Engineer: The target is meiotic nuclear division protein 1 from Pucciniales, the rust fungi. The site is a mostly helical patch near its N-terminus, and the binder is a nanobody.

Target sequence: MSKRAGVSAEEKLTRMIDFFHASNDFFSIKDLMKLVPRATGIVSQSVEDTLKNLIDDGLVKLEKVGSINLYWSFTSEQSVNINKAIKKQNEEFEKFKLQKSELEDAIELERIDRVESVERQVGLQDLLELKSSIKSLQEELETLHAIDPARIEEKEKECQLFKTGAENWTENLSILAKHCKDQFMMDEVTFCREFGLEIGYEDSIQ

Starting nanobody: QVQLVESGGGLVQVGGSLRLSCVVSGSFNRFLIVGWYRQAPGKRREMVADINLFGFKDYAGSVKGRFTISRDNAKKTSYLQMNNVKPEDTGVYYCRLELIPDYWGQGTQVTVSS

The two are predicted to dock like this:
């Protein structure tokens, strides 16, 4: 009988806001049409109108990200916790970025040392004869097993893992930056400063 | 990332009682809609009960009045109290957390014997 008496328009608004705050997440309209009736008892036909009223009242935020619209609403406490998590993740990202740079430098230094060592040996022996075929054989041997092939491969695997992780992080940060821009009126410079990012952070990962 | 662990299954006599538990773990507390489903051998998985964010409960007709679903949001746990069990209640009971995507537990066996 309570559902036949209907959920008042005010109760629908309250329940939908509580849904957003309990979920602490971003949603597409498809997500909301699936979850809100099940979670709140609001009939499917009322979801879009109720959502529109909350957006018009400024209680729910709407942002287009790519080809889809995302909807969210966070309490003041949730917003603080999200900002703390973003800050912590940005700190970890900068640590990984530094580690990547240090590993890339170490790889380059080892390749330089390897080339100089080979050149010294070849240079001393080249004074005796033509030796391009000797270099070809040595290069072939070293590409198979010689000076630290497992070490070079291991460092390359580490760089790929960091690059993949950084790319995922960058995608997440781009989504959050757009939401922070609209929700907190935060421009890109302020976002980067508040979260410890360099402007153009997406470009630095390529 | 989100993991559901059912417990409390086992052997129970006809007319007896059993209490199932489902603990949800994960990095976020998105404990929105939790439900219990069951599957008897050779049959499709069927809904038994669910409970939404606001405590509204829904039951399959076959268990209404005998089973009670509840939730403890602080423990991220759902309970299914099974009273006056019948042989047709035998099956594997699964916990479902409705999210995007849905999450399911591994199941716990309930066997009703005479």
């Amino acid at each position: 009988m309570s559902k036949r008496a209907g959920v008042s328009a005010e109760e629908k608004l309250t329940r939908m806001i509580d849904f957003f705050h309990a979920s602490n997440d971003f949603f597409s309209i498809k997500d909301l049409m699936k979850l809100v009736p099940r979670a709140t008892g609001i009939v499917s036909q009322s979801v879009e109108d109720t959502l529109k009223n909350l957006i018009d009242d400024g209680l729910v935020k709407l942002e287009k990200v790519g080809s889809i619209n995302l909807y969210w609403s966070f309490t003041s406490e949730q917003s603080v916790n999200i900002n703390k998590a973003i800050k912590k993740q940005n700190e970890e990202f900068e640590k990984f970025k530094l580690q990547k740079s240090e590993l890339e430098d170490a790889i380059e230094l080892e390749r330089i040392d390897r080339v100089e060592s080979v050149e010294r040996q070849v240079g001393l022996q080249d004074l005796l004869e033509l030796k391009s075929s000797i270099k070809s054989l040595q290069e072939e041997l070293e590409t198979l097993h010689a000076i630290d092939p497992a070490r070079i491969e291991e460092k390359e695997k580490e760089c790929q893992l960091f690059k993949t992780g950084a790319e995922n992080w960058t995608e997440n940060l781009s989504i959050l930056a757009k939401h922070c821009k609209d929700q907190f009126m935060m421009d890109e410079v302020t976002f980067c400063r508040e979260f410890g990012l360099e402007i153009g952070y997406e470009d630095s990962i390529q | 990332q989100v993991q559901l662990v059912e417990s409390g299954g086992g052997l129970v006599q006809v007319g007896g009682s059993l209490r199932l538990s489902c603990v949800v773990s994960g990095s976020f507390n998105r404990f929105l809609i939790v439900g219990w489903y069951r599957q008897a051998p050779g049959k499709r998985r069927e809904m038994v009960a669910d409970i939404n964010l606001f405590g509204f409960k829904d039951y399959a007709g076959s268990v209404k009045g005998r089973f009670t679903i509840s939730r403890d949001n602080a423990k991220k746990t759902s309970y299914l109290q099974m009273n006056n069990v019948k042989p047709e209640d035998t099956g594997v009971y699964y916990c479902r957390l409705e999210l995007i995507p849905d999450y399911w537990g591994q199941g716990t066996q309930v066997t009703v014997s005479s």

Analyst: The structures and outcomes here are all computed, so better and worse refer to predictions, not measured affinities. Numbering runs sequentially along each chain, without an antibody scheme. Each variant is compared with the parent, the best design so far.

Engineer: Is the N52->A variant a poorer binder than the starting design?

Analyst: Yes, it is predicted to be poorer. In the parent, N52 of CDR2 rests against target A39 and hydrogen-bonds to its backbone. Alanine's side chain cannot make that bond, which may explain the drop, though the variant has no reliable pose to inspect.

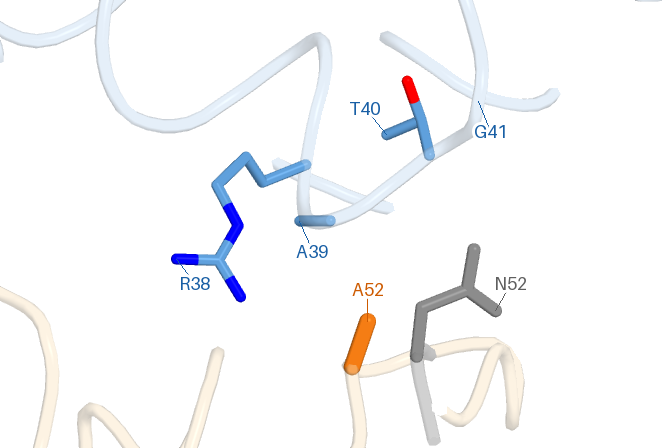
N52->A beside target R38, A39 and T40, with the old side chain gray, the new one orange and target residues blue. The close-ups each come from a single predicted structure, whose polar contacts are dashed; some don't hold up in repeat predictions, and the text doesn't count them.

Engineer: What's the effect of F56->L on binding?

Analyst: Neutral, as modelled. The CDR2 ring lies against target R15, whereas leucine makes no lasting contact. That contact seems to contribute little, but without a gain, F56 stays.

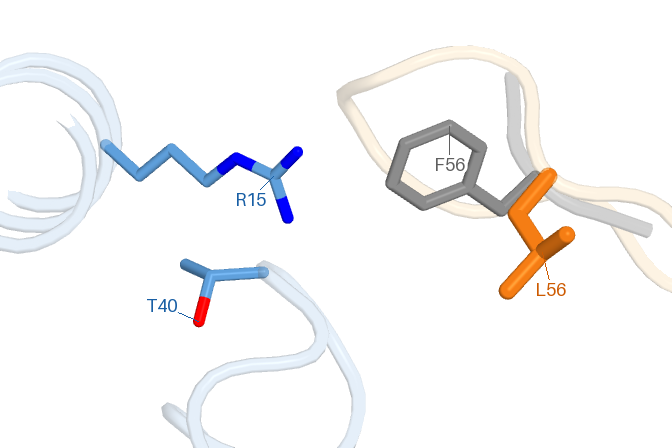
F56->L near target R15 and T40.

Engineer: Does the F56->W variant lose affinity?

Analyst: No, predicted affinity is preserved. Tryptophan meets target R15 as phenylalanine does, while binder R30 loses its contact with target S23. A larger ring apparently adds nothing, and the parent is unchanged.

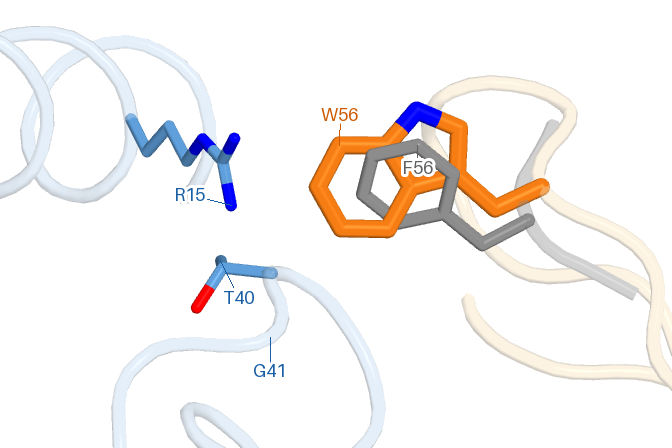
F56->W near target R15, T40 and G41.

Engineer: Does R30->N/F54->S cost us anything in binding?

Analyst: Yes, computed binding falls, so neither is kept. In the parent, R30 of CDR1 touches target S23 and forms a salt bridge with D25, while F54 of CDR2 covers target R15, D18, A39 and T40. The variant cannot be placed confidently, and the two mutations' effects cannot be separated.

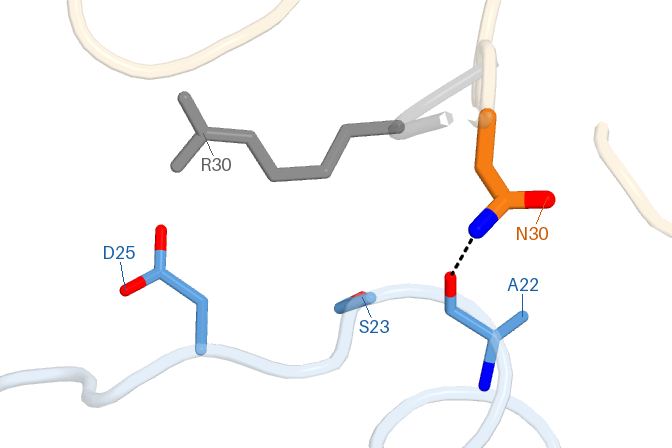
R30->N beside target A22, S23 and D25.

Engineer: How does I33->V/K57->T affect recognition of the target?

Analyst: Recognition is predicted to improve, and this becomes the parent. In CDR1, the smaller V33 keeps isoleucine's contacts with target R38 and A39. CDR2 position 57 has no stable contact before or after, and binder F54 stops touching target A39. These contacts don't explain the gain.

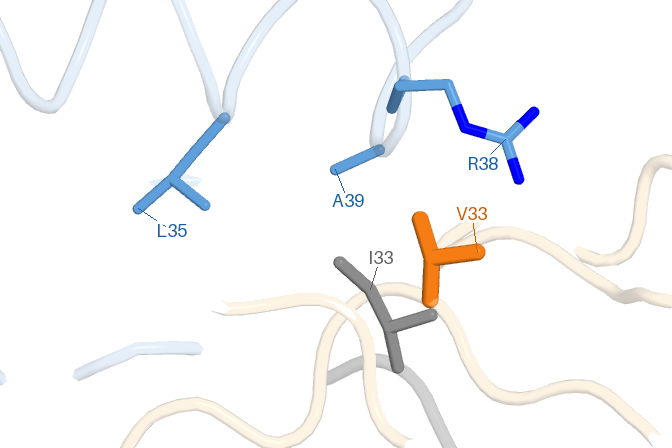
I33->V beside target L35, R38 and A39.

Engineer: Does S27->A/E98->A reduce binding?

Analyst: Yes, sharply in the prediction, so the parent stands. S27 in CDR1 has no regular partner, but E98 in CDR3 forms a salt bridge with target R38. Losing that charge pair is the likelier cause, although it isn't isolated and no dependable pose emerges.

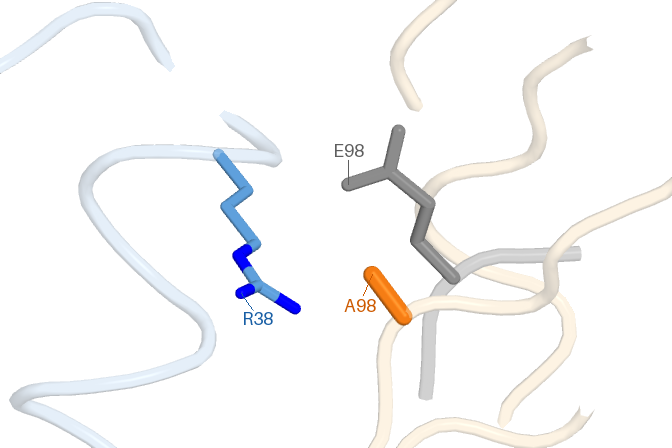
E98->A opposite target R38.

Engineer: Is the L32->W/L53->S variant a poorer binder than the parent?

Analyst: Yes, it is expected to be far poorer and is dropped. The parent's L32, in CDR1, touches target F19 and L35. Its L53, in CDR2, sits against target F19, A22 and A39, with a backbone-to-backbone hydrogen bond to A39. Tryptophan may crowd this hydrophobic patch and serine may leave it uncovered, but the variant's placement is uncertain.

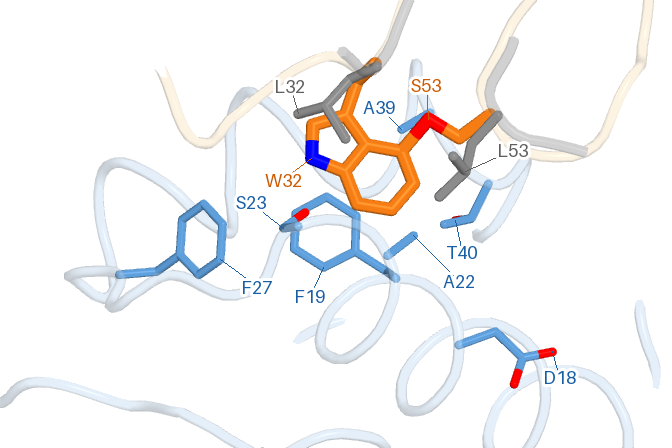
L32->W/L53->S laid onto the parent's pose, near target F19, A22, S23 and A39.

Engineer: What does F54->E do to binding?

Analyst: The predicted effect is neutral, so the parent stays. Glutamate keeps the contacts with target R15 and T40, gives up the packing against D18, and brings its charge near the target's acidic E11 and D18. The ring appears dispensable, and attraction to R15 may offset the repulsion.

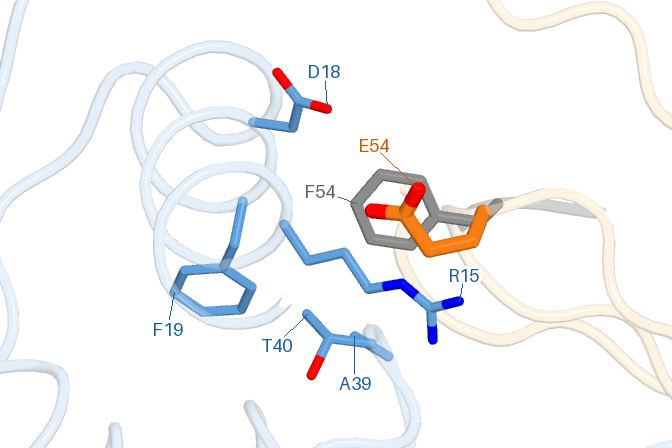
F54->E among target R15, D18 and T40.

Engineer: Does the F54->M variant lose affinity?

Analyst: No, it gains predicted affinity and becomes the parent. Methionine also touches target R15 and T40 without packing against D18, and binder N52 gains a hydrogen bond to the backbone of target R38. A flexible, uncharged side chain may let CDR2 settle better while avoiding glutamate's repulsion.

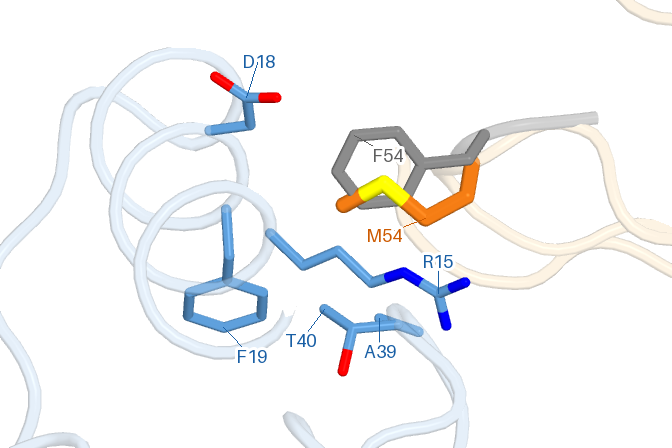
F54->M near target R15, D18 and T40, with the old binder laid onto the new pose.

Engineer: Is there a binding cost to L32->I/L53->Y?

Analyst: Yes, modelled binding weakens, and both leucines stay. I32 loses leucine's contacts with target F19, L35 and A39. Y53 gives up target F19, A22 and the backbone bond to A39, instead hydrogen-bonding to R15 and lying against R15, A39 and T40. The pose shifts: binder F31 reaches target D18, F19 and A22, but binder N29 and R30 lose their bonds to target N24, D25 and F26. The new contacts apparently don't repay those losses.

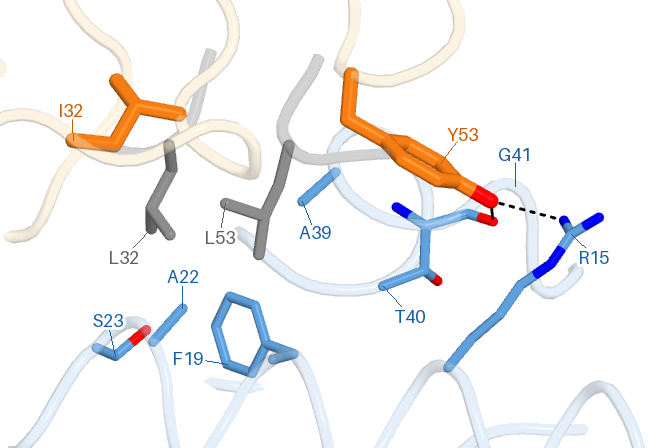
L32->I/L53->Y near target R15, F19, A22 and A39.

Engineer: What happens to recognition with L32->Y/Y103->W?

Analyst: It suffers badly in the prediction, and the pair is discarded. Y103 in CDR3 has no persistent target contact, whereas L32 nestles against target F19, L35 and A39. There is no trustworthy pose, but both variants with an aromatic at 32 fall steeply, suggesting limited room. Each carries a second mutation, so that remains an inference.

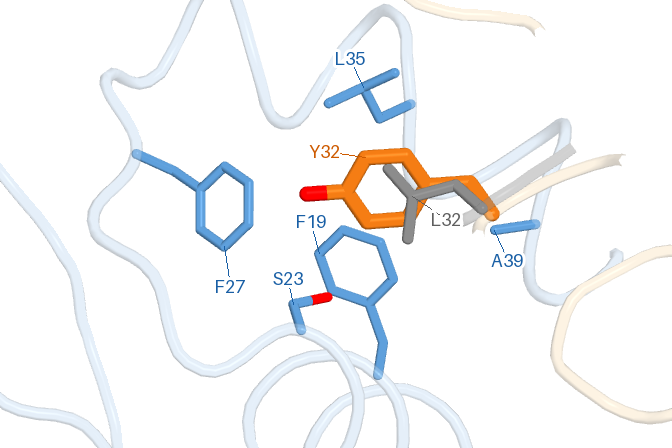
L32->Y beside target F19, L35 and A39.

Engineer: Does F28->V/N52->D reduce binding?

Analyst: Yes, it reduces computed binding, so the parent remains. CDR1 position 28 has no stable contact either way. D52 still touches target A39 but loses asparagine's hydrogen bonds to the R38 and A39 backbone, and binder F56 leaves target R15. Aspartate lacks the amide's hydrogen-bond donor, a plausible cause, though V28 could also alter its own loop.

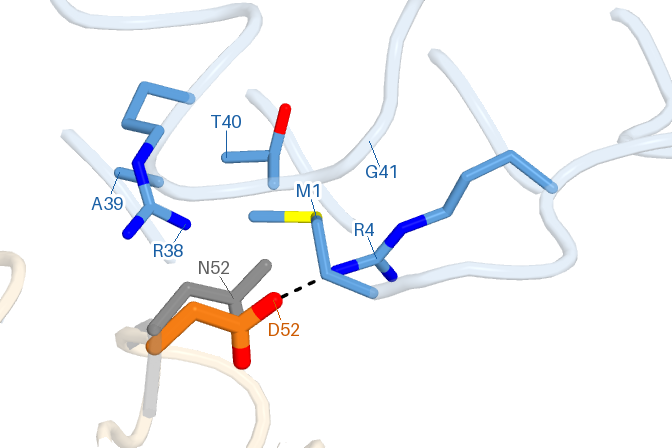
N52->D beside target R38, A39 and T40.

Engineer: Is S27->N/D50->R a poorer binder than the parent?

Analyst: Yes, far poorer by prediction, and it isn't kept. Binder S27 has no steady partner, while D50 in CDR2 forms a salt bridge with target R38. Arginine would replace that attraction with a bulky like charge. That probably drives the loss, although the variant finds no convincing pose.

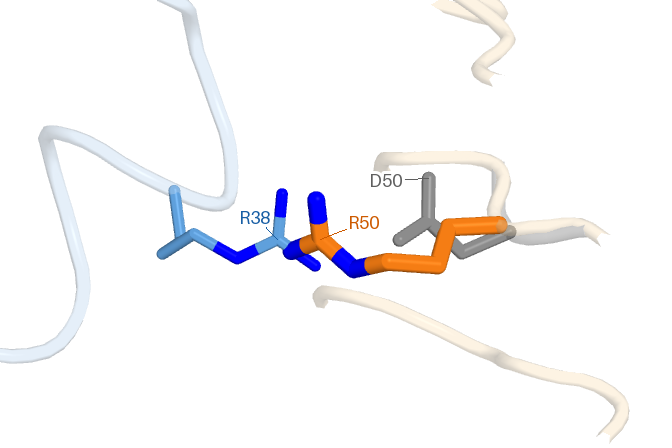
D50->R laid onto the parent's pose, opposite target R38.

Engineer: What's the effect of L53->F/I100->K?

Analyst: Positive, as predicted, making this the parent. In CDR3, I100 touches target K34 and L35. K100 instead forms salt bridges with target D25 and D31, hydrogen-bonds to the F26 backbone and lies along F27 and D31. Binder F53 keeps target F19, A22 and A39 and adds D18, but loses the backbone bond.

The pose moves too. Binder L32 gains target A22 and S23, and binder F56 gains target M1, while binder N29 loses its bond to target N24 and binder R30 leaves target F26 and F27. Lysine's match to the acidic pair is an appealing explanation, but neither mutation is tested alone.

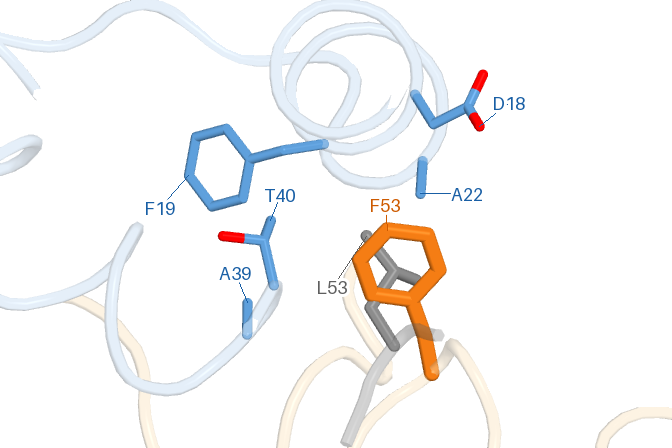
L53->F against target D18, F19, A22 and A39.

Engineer: Does the V33->D/K100->H variant lose affinity?

Analyst: Yes, much of the predicted affinity is lost, so V33 and K100 stay. Aspartate puts a charge where valine packs against target R38 and A39, and burying it may be costly. Histidine, shorter than lysine and mostly neutral, is unlikely to bridge target D25 and D31. Without a reliable pose, either or both could be responsible.

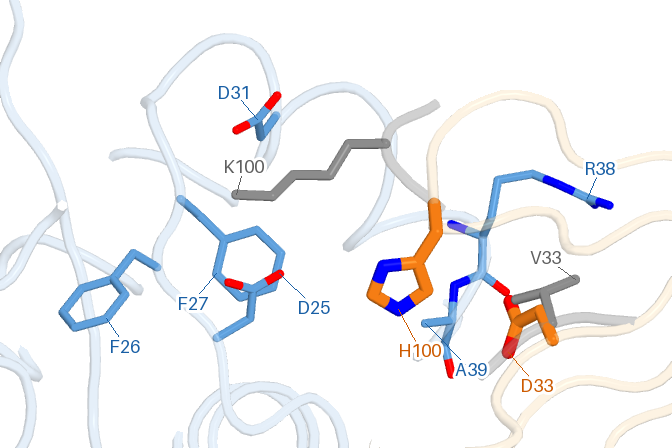
V33->D/K100->H laid onto the parent's pose, near target D25, D31, R38 and A39.

Engineer: Does R30->E/F53->L cost us any binding?

Analyst: No, it gains binding in the model, and both mutations are kept. E30 trades arginine's salt bridge with target D25 for a contact with A22. L53 retains target D18, F19, A22 and A39 and restores the backbone bond to A39. Binder N29 gains a hydrogen bond to the backbone of target A22, which binder L32 no longer touches. The added bonds may help, and K100's pairing with target D25 may make arginine expendable, but the credit can't be divided.

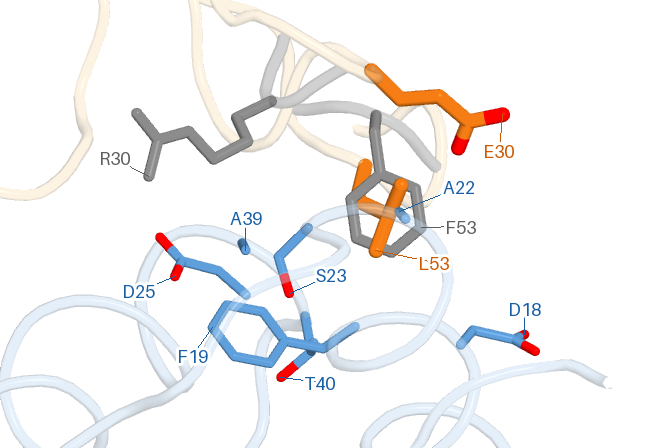
R30->E/F53->L near target F19, A22, D25 and A39.

Engineer: Which design comes out best overall?

Analyst: That last variant, which carries R30->E/I33->V/F54->M/K57->T/I100->K. It is predicted to bind far better than the start, with a confidently modelled interface.

Final sequence: QVQLVESGGGLVQVGGSLRLSCVVSGSFNEFLVVGWYRQAPGKRREMVADINLMGFTDYAGSVKGRFTISRDNAKKTSYLQMNNVKPEDTGVYYCRLELKPDYWGQGTQVTVSS

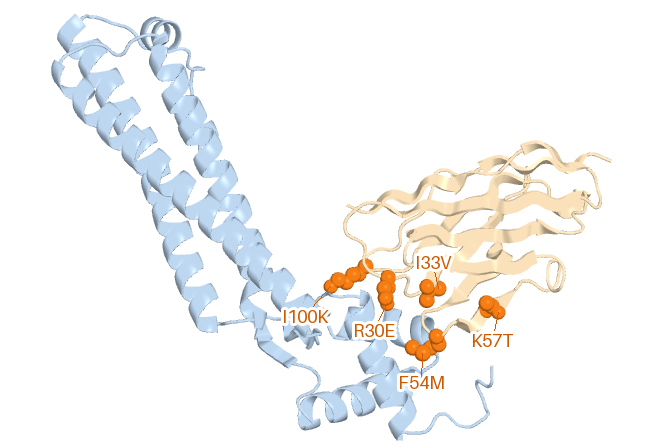
The final complex, with the target pale blue, the binder pale orange and side chains that differ from the start as orange spheres.

Engineer: What does this target want from a binder?

Analyst: The predictions favor aliphatic packing surrounded by matched charges. Binder L32 and L53 cover the patch around target F19, and binder V33 meets target R38 and A39. The binder's acidic D50 and E98 pair with target R38, and its K100 with target D25 and D31. Binder D102 also pairs with target K34, though it is never varied. In CDR2, the favored choices are an amide at 52 to bond with the target backbone and methionine at 54, while 56 tolerates several hydrophobic side chains.

They disfavor removing the amide at 52 and, on the less certain evidence of paired mutations, aromatics or isoleucine at 32, aspartate at 33, serine or tyrosine at 53, histidine at 100, and losing either acid that faces target R38.